The target was the S4 domain-containing protein YaaA from Paenibacillus: MSSVNPPEDNRKDEQALKPISIQTEYIKLDQFLKLADCVSTGGMAKALLQEGQVRVNGEPEERRGRKLYPGDTVEVEDNGSFEVTAGA

The starting binder was a 120-residue nanobody (VHH): EVQLVESGGGLVQPGGSLTLSCAASGSSFSLYIMAWYRQAPGKKRELVAEIDPKGEIFYMDSVKGRFTISRDNAKNSVYLQMNSLRAEDTAVYYCAADKRTDDEDDEEHWGQGTLVTVSS

The predicted pose of the binder on its target:
Amino acid sequence: MSSVNPPEDNRKDEQALKPISIQTEYIKLDQFLKLADCVSTGGMAKALLQEGQVRVNGEPEERRGRKLYPGDTVEVEDNGSFEVTAGA
Amino acid sequence: EVQLVESGGGLVQPGGSLTLSCAASGSSFSLYIMAWYRQAPGKKRELVAEIDPKGEIFYMDSVKGRFTISRDNAKNSVYLQMNSLRAEDTAVYYCAADKRTDDEDDEEHWGQGTLVTVSS
């Protein structure tokens, strides 16, 4: 009689989404990247976007003025993944 | 439609100086954020310097004190004065212009680039 219950721990490569709260109806992508501390200026955001380092809702995005609403997700190469959330 | 034409690139020795110019066509130049970016072979494009419509300026750390960005709204031009050049400054330099709108139709423009080579 043996009872071995090996731990089932299939740690998938889940991206932890860091919630970033906005106080407005939407935020443009370059301002979001500044808010999330991925860049210090809109011009740095433009460089990331030009190099294809940013995805919105799983799709490549090159427009710094892309509007983001609560529930949208942003993935930034080498900086992590973020979710836009509503503030109070 | 805005078009951007860079000039002034070339071969220069370490410690030398070079002035890049970018001429913009079209109207409303004074409303644009103007910037210089660079891209070295095998590296990602990076912001070098930026000047907004109010004249506020940003420089990347490695060029502070050596490079000066300026704009002349009467001539629709932006300049990058590069002094004390180093081999690491070798890259294609791009002029860029951005104007924000109330929707997702922000204007984003790039020049074709001008090569700067710093080599002895």

The site combined a helical surface of the target, including G43, M44, K46 and A47, with basic loop residues at K28, R63, R64, R66 and K67. In the starting design, the binder's framework and CDR2 lay against the helical surface, while its acidic CDR3 met K46 and the loops. Residues are numbered sequentially along each chain, not by an antibody scheme. All structures and binding effects here were computed, not measured. Each variant was made from the best design up to that point, called the parent, and compared with it.

## T101D

All told, the T101D variant was predicted to bind the target more weakly. In the parent, T101 of CDR3 hydrogen-bonded to target K28 through its backbone. Aspartate might seem a natural partner for a lysine, but a backbone bond needs no charged side chain, and this loop was already crowded with acids. The variant could not be placed reliably on the target, so a disturbed loop shape was only a possible explanation.

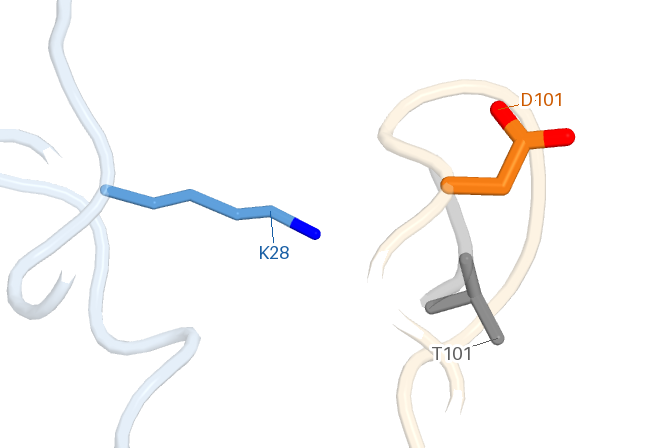
T101D near target K28, with the variant laid onto the parent's pose, the old side chain in gray, the new one in orange and the target residue in blue. Throughout, dashed lines are the polar contacts of just the one model drawn; the text follows the consensus of the predictions, so the two can differ.

## E108Y

What E108Y produced was weaker predicted binding. The parent's E108, in CDR3, formed a salt bridge with target K46, lay against R64 and hydrogen-bonded to the R64 backbone. No dependable model of the tyrosine complex emerged, but a neutral ring could not supply that salt bridge, which suggested that the charge mattered.

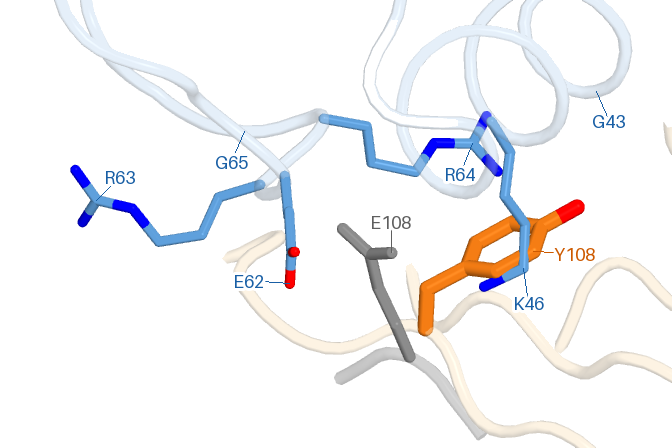
E108Y laid onto the parent's pose, with target K46, R63, R64 and G65 among the residues drawn.

## F58L, D102Q and E108W

With F58L, D102Q and E108W on the binder, predicted affinity decreased relative to the parent. F58 in CDR2 had rested on target T41 and M44, the backbone of D102 in CDR3 had bonded to K67, and E108 had paired with K46. The edits removed a packing ring and two negative charges at once. The resulting binding mode was uncertain, and no single edit could be blamed.

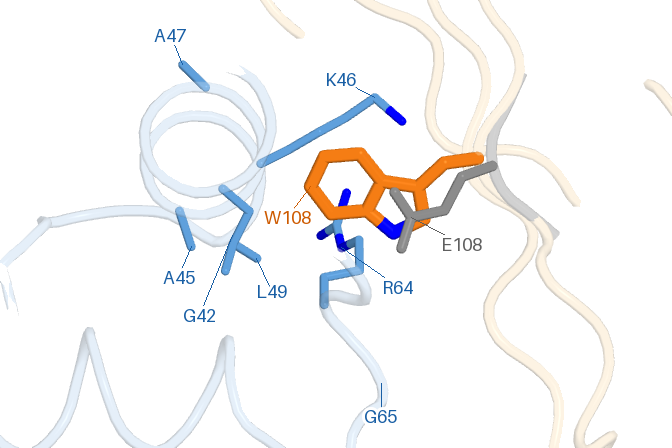
E108W on the parent's pose, shown with target residues including K46, A47, L49 and R64.

## E104D

On balance, the E104D variant was expected to bind more weakly. E104 in CDR3 lay against target R63, R66 and K67, with a salt bridge to R63 and a hydrogen bond to the K67 backbone. Aspartate kept the charge on a side chain one carbon shorter. Reduced reach may have mattered in this parent, though the variant's placement was too uncertain to show which contacts survived.

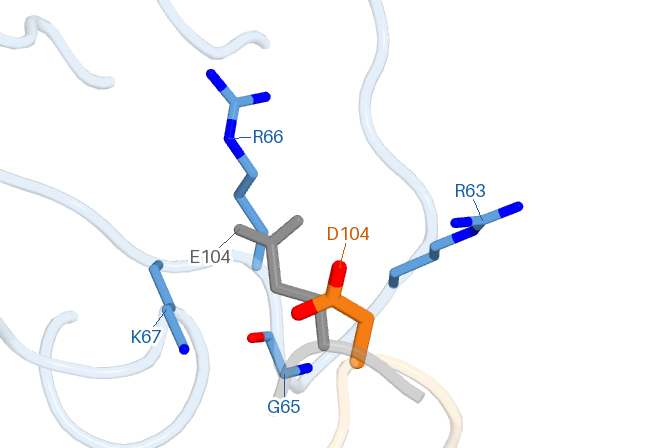
E104D beside target R63, G65, R66 and K67.

## R100A

The computed result of R100A was weaker binding. R100 in CDR3 had mixed surroundings, forming a salt bridge with target D30 while sitting near the positive charges of K28 and R64. Alanine removed both the attraction and the repulsion, along with most of the side chain. No trustworthy structure was obtained, but the result implied that arginine contributed more than it cost.

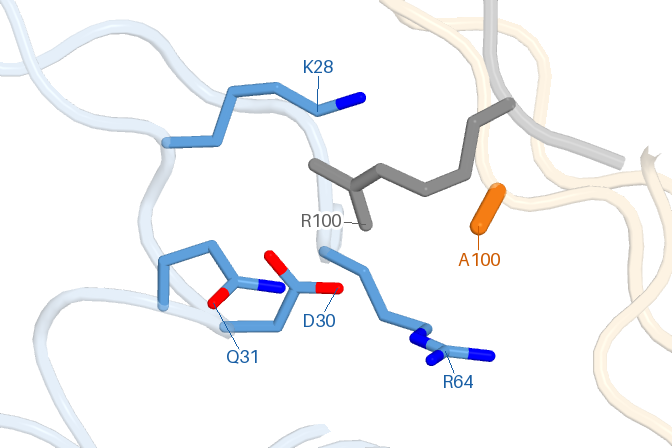
R100A with target K28, D30, Q31 and R64.

## T101V

With T101V, modelled affinity fell below the parent's. Valine kept the branched shape of threonine but exchanged its hydroxyl for a methyl group. The parent's contact here, a backbone hydrogen bond to target K28, did not explain the loss, and the variant gave no reliable geometry for comparison.

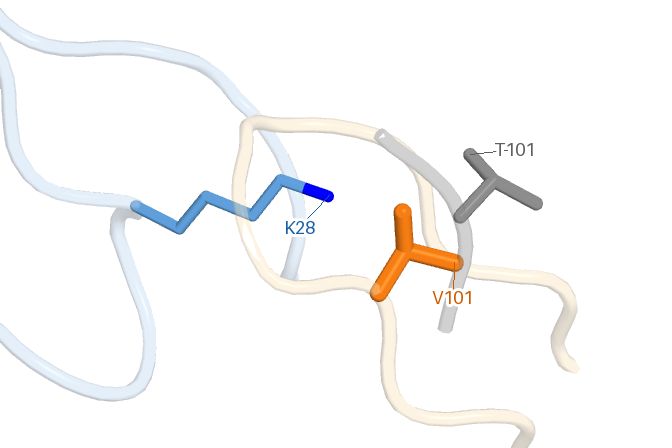
T101V overlaid on the parent's pose next to target K28.

## D102L

Overall, the D102L variant was predicted to hold the target less tightly. D102 also used its backbone, in this case to bond to target K67. Its side chain may have supported the CDR3 turn or added general attraction to the basic site, roles for which leucine is poorly suited. Without a well-defined complex, neither idea could be checked, and the starting design remained the parent.

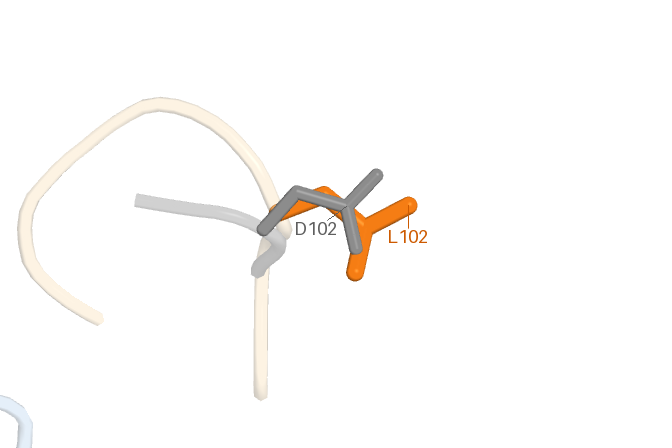
D102L laid onto the parent's pose, with no target residue near enough to be drawn.

## D98E

What D98E produced was much tighter predicted binding. D98 in CDR3 had pressed against target K46 and R64 and formed salt bridges with both. E98 kept both bridges without that close packing, and the binder's framework residue Y37 gained a hydrogen bond to target Q50. The extra methylene plausibly let the carboxylate reach the same partners with better geometry, allowing the rest of the binder to settle differently. D98E was carried forward.

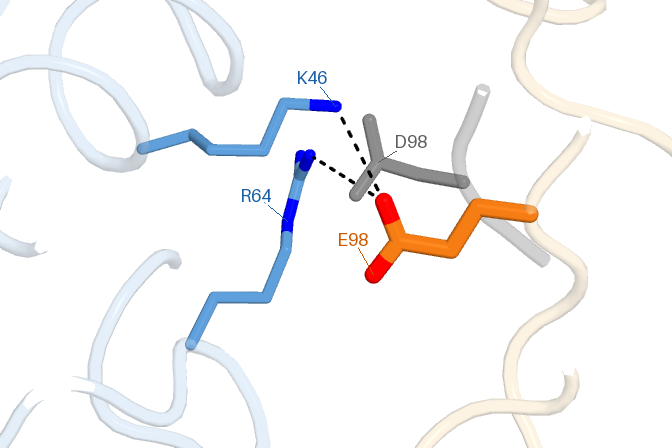
D98E with target K46 and R64.

## F58Y

With F58Y on the binder, predicted affinity increased relative to the parent. In that parent, F58 covered target G43, M44 and A47, and tyrosine covered the same three. Glycine and alanine leave a shallow helical surface that suits a flat ring, with methionine providing a flexible nonpolar edge. The added hydroxyl made no identified bond, and binder Y37 lost a hydrogen bond to target K46, so the contacts did not account for the gain. F58Y joined D98E in the parent.

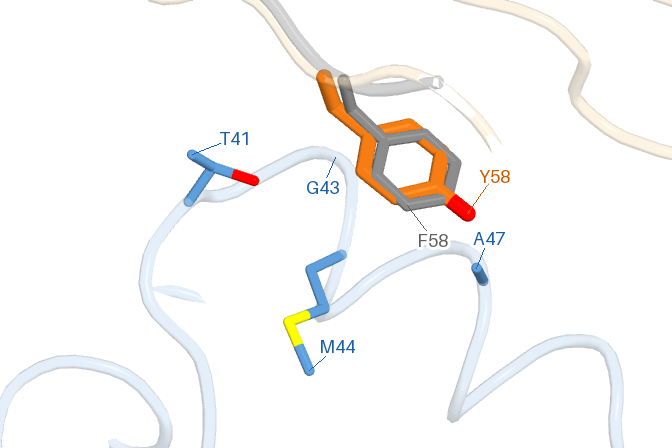
F58Y against target T41, G43, M44 and A47.

## R100K

All told, the R100K variant was computed to bind far more weakly. Lysine preserved the positive charge but lost the salt bridge to target D30 and only grazed K28. Charge alone therefore seemed insufficient. Arginine's longer reach and broad guanidinium group probably allowed it to engage D30 among the target's own basic residues.

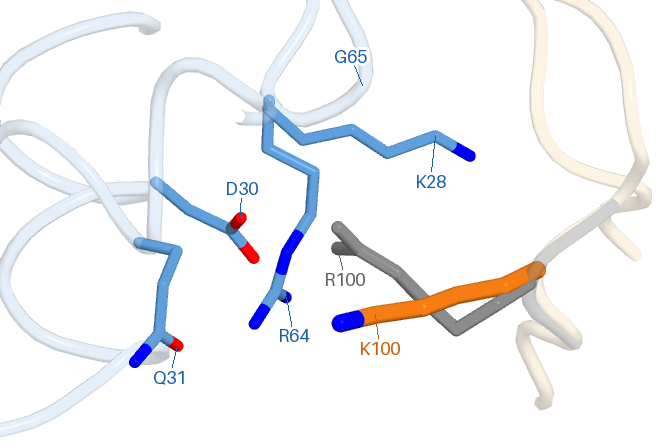
R100K among target K28, D30, Q31, R64 and G65.

## I57H, D103E and E104T

Together, I57H, D103E and E104T produced much weaker predicted binding. I57 in CDR2 had made only marginal contact with target T41, and D103 in CDR3 had bonded to K28 through its backbone. E104 was more deeply involved, by now bridging both R63 and R66, lying against G65 and bonding to the K67 backbone. Losing that acid was a plausible cause, but the edits were not separated and the variant's orientation was unresolved.

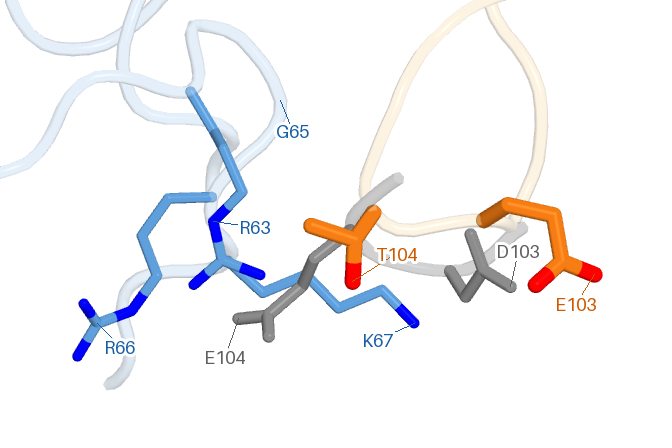
E104T and D103E with target R63, G65, R66 and K67.

## E108F

With E108F, modelled affinity dropped far below the parent's. The salt bridge from E108 to target K46 gave way to a glancing contact from phenylalanine. Binder Y37 regained its hydrogen bond to K46, evidently without making up the difference. Together with the earlier tyrosine result, this suggested that position 108 served the interface through charge pairing, which aromatic bulk could not replace.

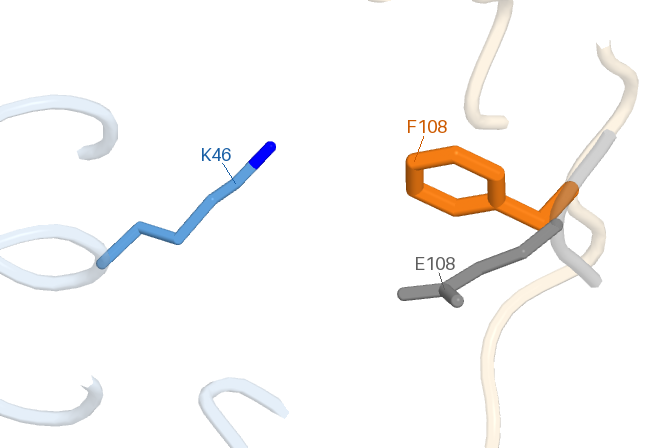
E108F next to target K46.

## E98L

The E98L variant was expected to bind the target much more weakly. E98 had formed salt bridges with both K46 and R64 of the target, and leucine offered similar bulk with no charge. The complex could not be modelled with confidence. Still, the predicted preference for glutamate over both aspartate and leucine pointed to a need for charge and reach together.

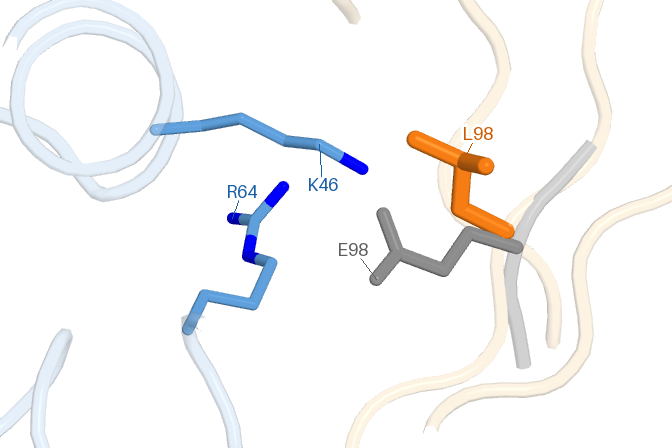
E98L placed on the parent's pose beside target K46 and R64.

## Y58R, E98D and T101E

What Y58R, E98D and T101E produced was a large loss of predicted binding. The edits replaced the ring covering target G43, M44 and A47, shortened the acid serving K46 and R64, and added a charge where the binder's backbone met K28. No credible arrangement of the complex emerged. E98D reversed an earlier large gain and probably contributed, but the share of each edit remained unknown.

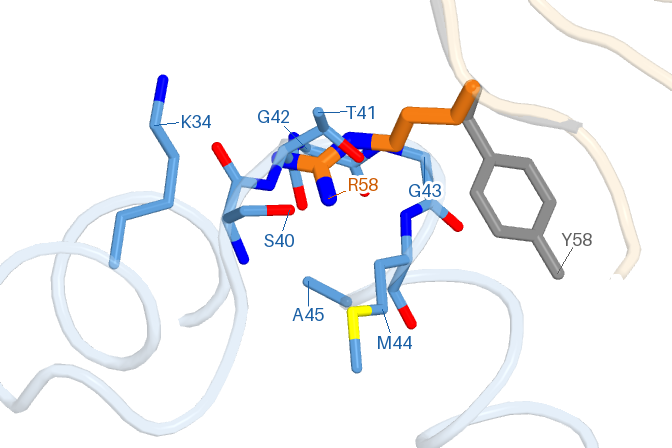
Y58R laid onto the parent's pose, with target residues including K34, T41, G43 and M44.

## R100Y, T101D and E104D

With R100Y, T101D and E104D in CDR3, computed affinity decreased sharply. Y100 lay against target K28, R64 and G65 and bonded to K28 through its backbone, but the D30 salt bridge was gone. The binder's backbone bonds from positions 101 and 103 to K28 were also lost. D104 formed a salt bridge with K67 in place of the broader contacts of E104, which had included R63 and R66.

Elsewhere, binder D106 gained a salt bridge to target R63, and Y37 lost its bond to Q50. The loop appeared to have rearranged into a less favorable fit, which could not be traced to one edit.

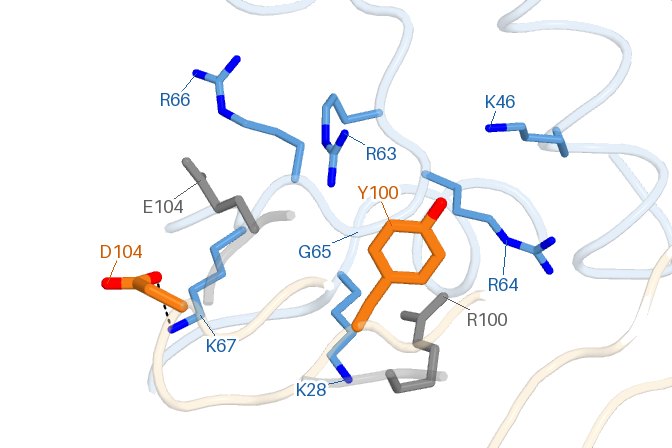
R100Y and E104D with target residues including K28, R63, R64, R66 and K67.

## R100Y

Taken alone, R100Y was predicted to weaken binding. Tyrosine nestled against target K28, D30, R64 and G65, replacing the salt bridge to D30 with a hydrogen bond. It removed the like-charge pairing, but the binder also lost the Y37 bond to Q50, the D103 backbone bond to K28 and the packing of E104 against R63. Fuller contact at one position seemed to come at the expense of the wider interface, and R100 stayed.

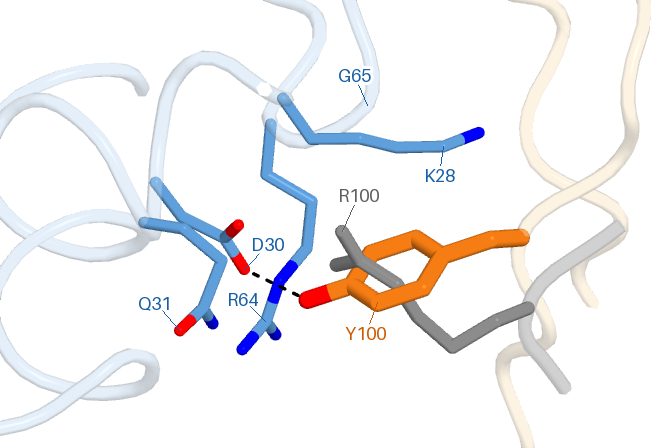
R100Y among target K28, D30, Q31, R64 and G65.

## I33E, E50D and Y58H

The combination of I33E, E50D and Y58H produced far weaker modelled binding. In CDR1, E33 formed a salt bridge with target R64, which isoleucine had scarcely reached. In CDR2, shortening E50 removed its own bridge to R64 and its hydrogen bond to the G43 backbone. H58 kept contact with M44 but sat on S40 and T41 instead of G43 and A47.

Binder D106 also gained a bridge to R64, while E56 lost its links to target K34 and the G42 backbone, and Y37 lost its bond to Q50. The new charge pairs apparently could not offset a loosened hold on the helical surface, although the individual effects were not isolated.

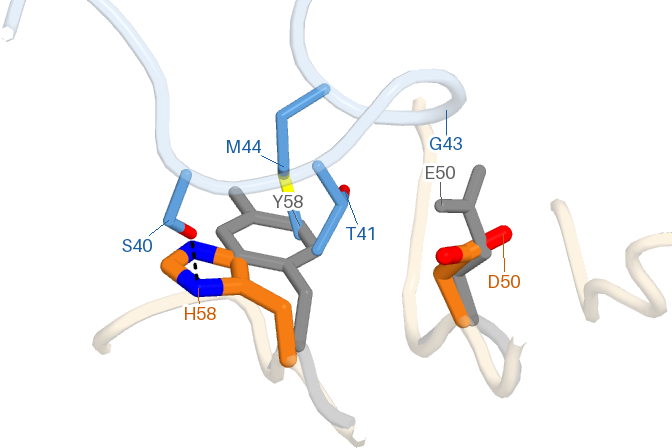
Y58H and E50D with target S40, T41, G43 and M44, the parent binder laid onto the variant's pose.

## P53T, E104D and D105Y

With P53T, E104D and D105Y on the binder, predicted affinity rose above the parent's. Position 53 in CDR2 made no consistent target contact before or after. D104 gave up the salt bridge to target R66 and the contact with G65, but still lay against both R63 and R66, keeping the R63 bridge and the bond to the K67 backbone. Next to it in CDR3, D105 had only brushed R63, whereas Y105 rested against it and formed a hydrogen bond.

Tyrosine suits arginine because it offers both a flat surface and a polar group, and it may have compensated for the shorter acid. That remained an inference, since E104D alone had been unfavorable in an earlier parent and P53T could have acted indirectly. All three edits were carried forward.

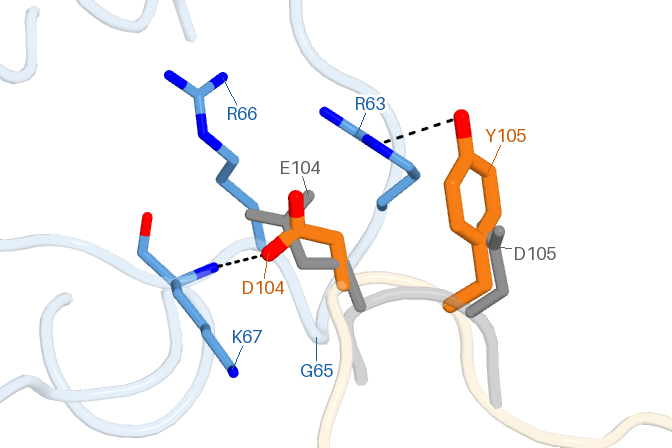
E104D and D105Y beside target R63, G65, R66 and K67.

## The design and the target's preferences

The best design overall carried P53T, F58Y, D98E, E104D and D105Y: EVQLVESGGGLVQPGGSLTLSCAASGSSFSLYIMAWYRQAPGKKRELVAEIDTKGEIYYMDSVKGRFTISRDNAKNSVYLQMNSLRAEDTAVYYCAAEKRTDDDYDEEHWGQGTLVTVSS

It was predicted to bind far more strongly than the starting design, and its interface was modelled with confidence.

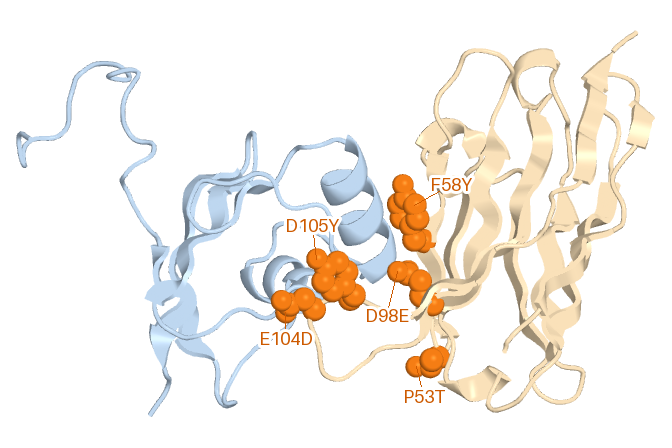
The whole final complex, with the target in pale blue, the binder in pale orange and the side chains that differ from the start as orange spheres.

The predictions favored a binder that met this target's basic residues with well-placed acids. The clearest preference was for glutamate at binder position 98, reaching target K46 and R64, supported by E108 on K46. Position 104 was best kept acidic to engage R63, with aspartate favored only in the company of T53 and Y105. Arginine at 100, paired with target D30, outperformed alanine, lysine and tyrosine. Binder T101, D102 and D103 held target K28 and K67 through their backbones, yet no variant that altered them improved predicted binding.

On the helical surface, the predictions favored an aromatic ring at binder position 58 over target G43, M44 and A47, with tyrosine ahead of phenylalanine. Binder L47 added packing on G43 and K46, while E50 and E56 bonded to the target backbone and paired with R64 and K34 respectively, although none of these three was varied alone. The changes to avoid, according to the models, were nonpolar or aromatic replacements for the acids at 98 and 108, extra negative charge at 101, and exchanges at 100 that gave up the salt bridge to D30.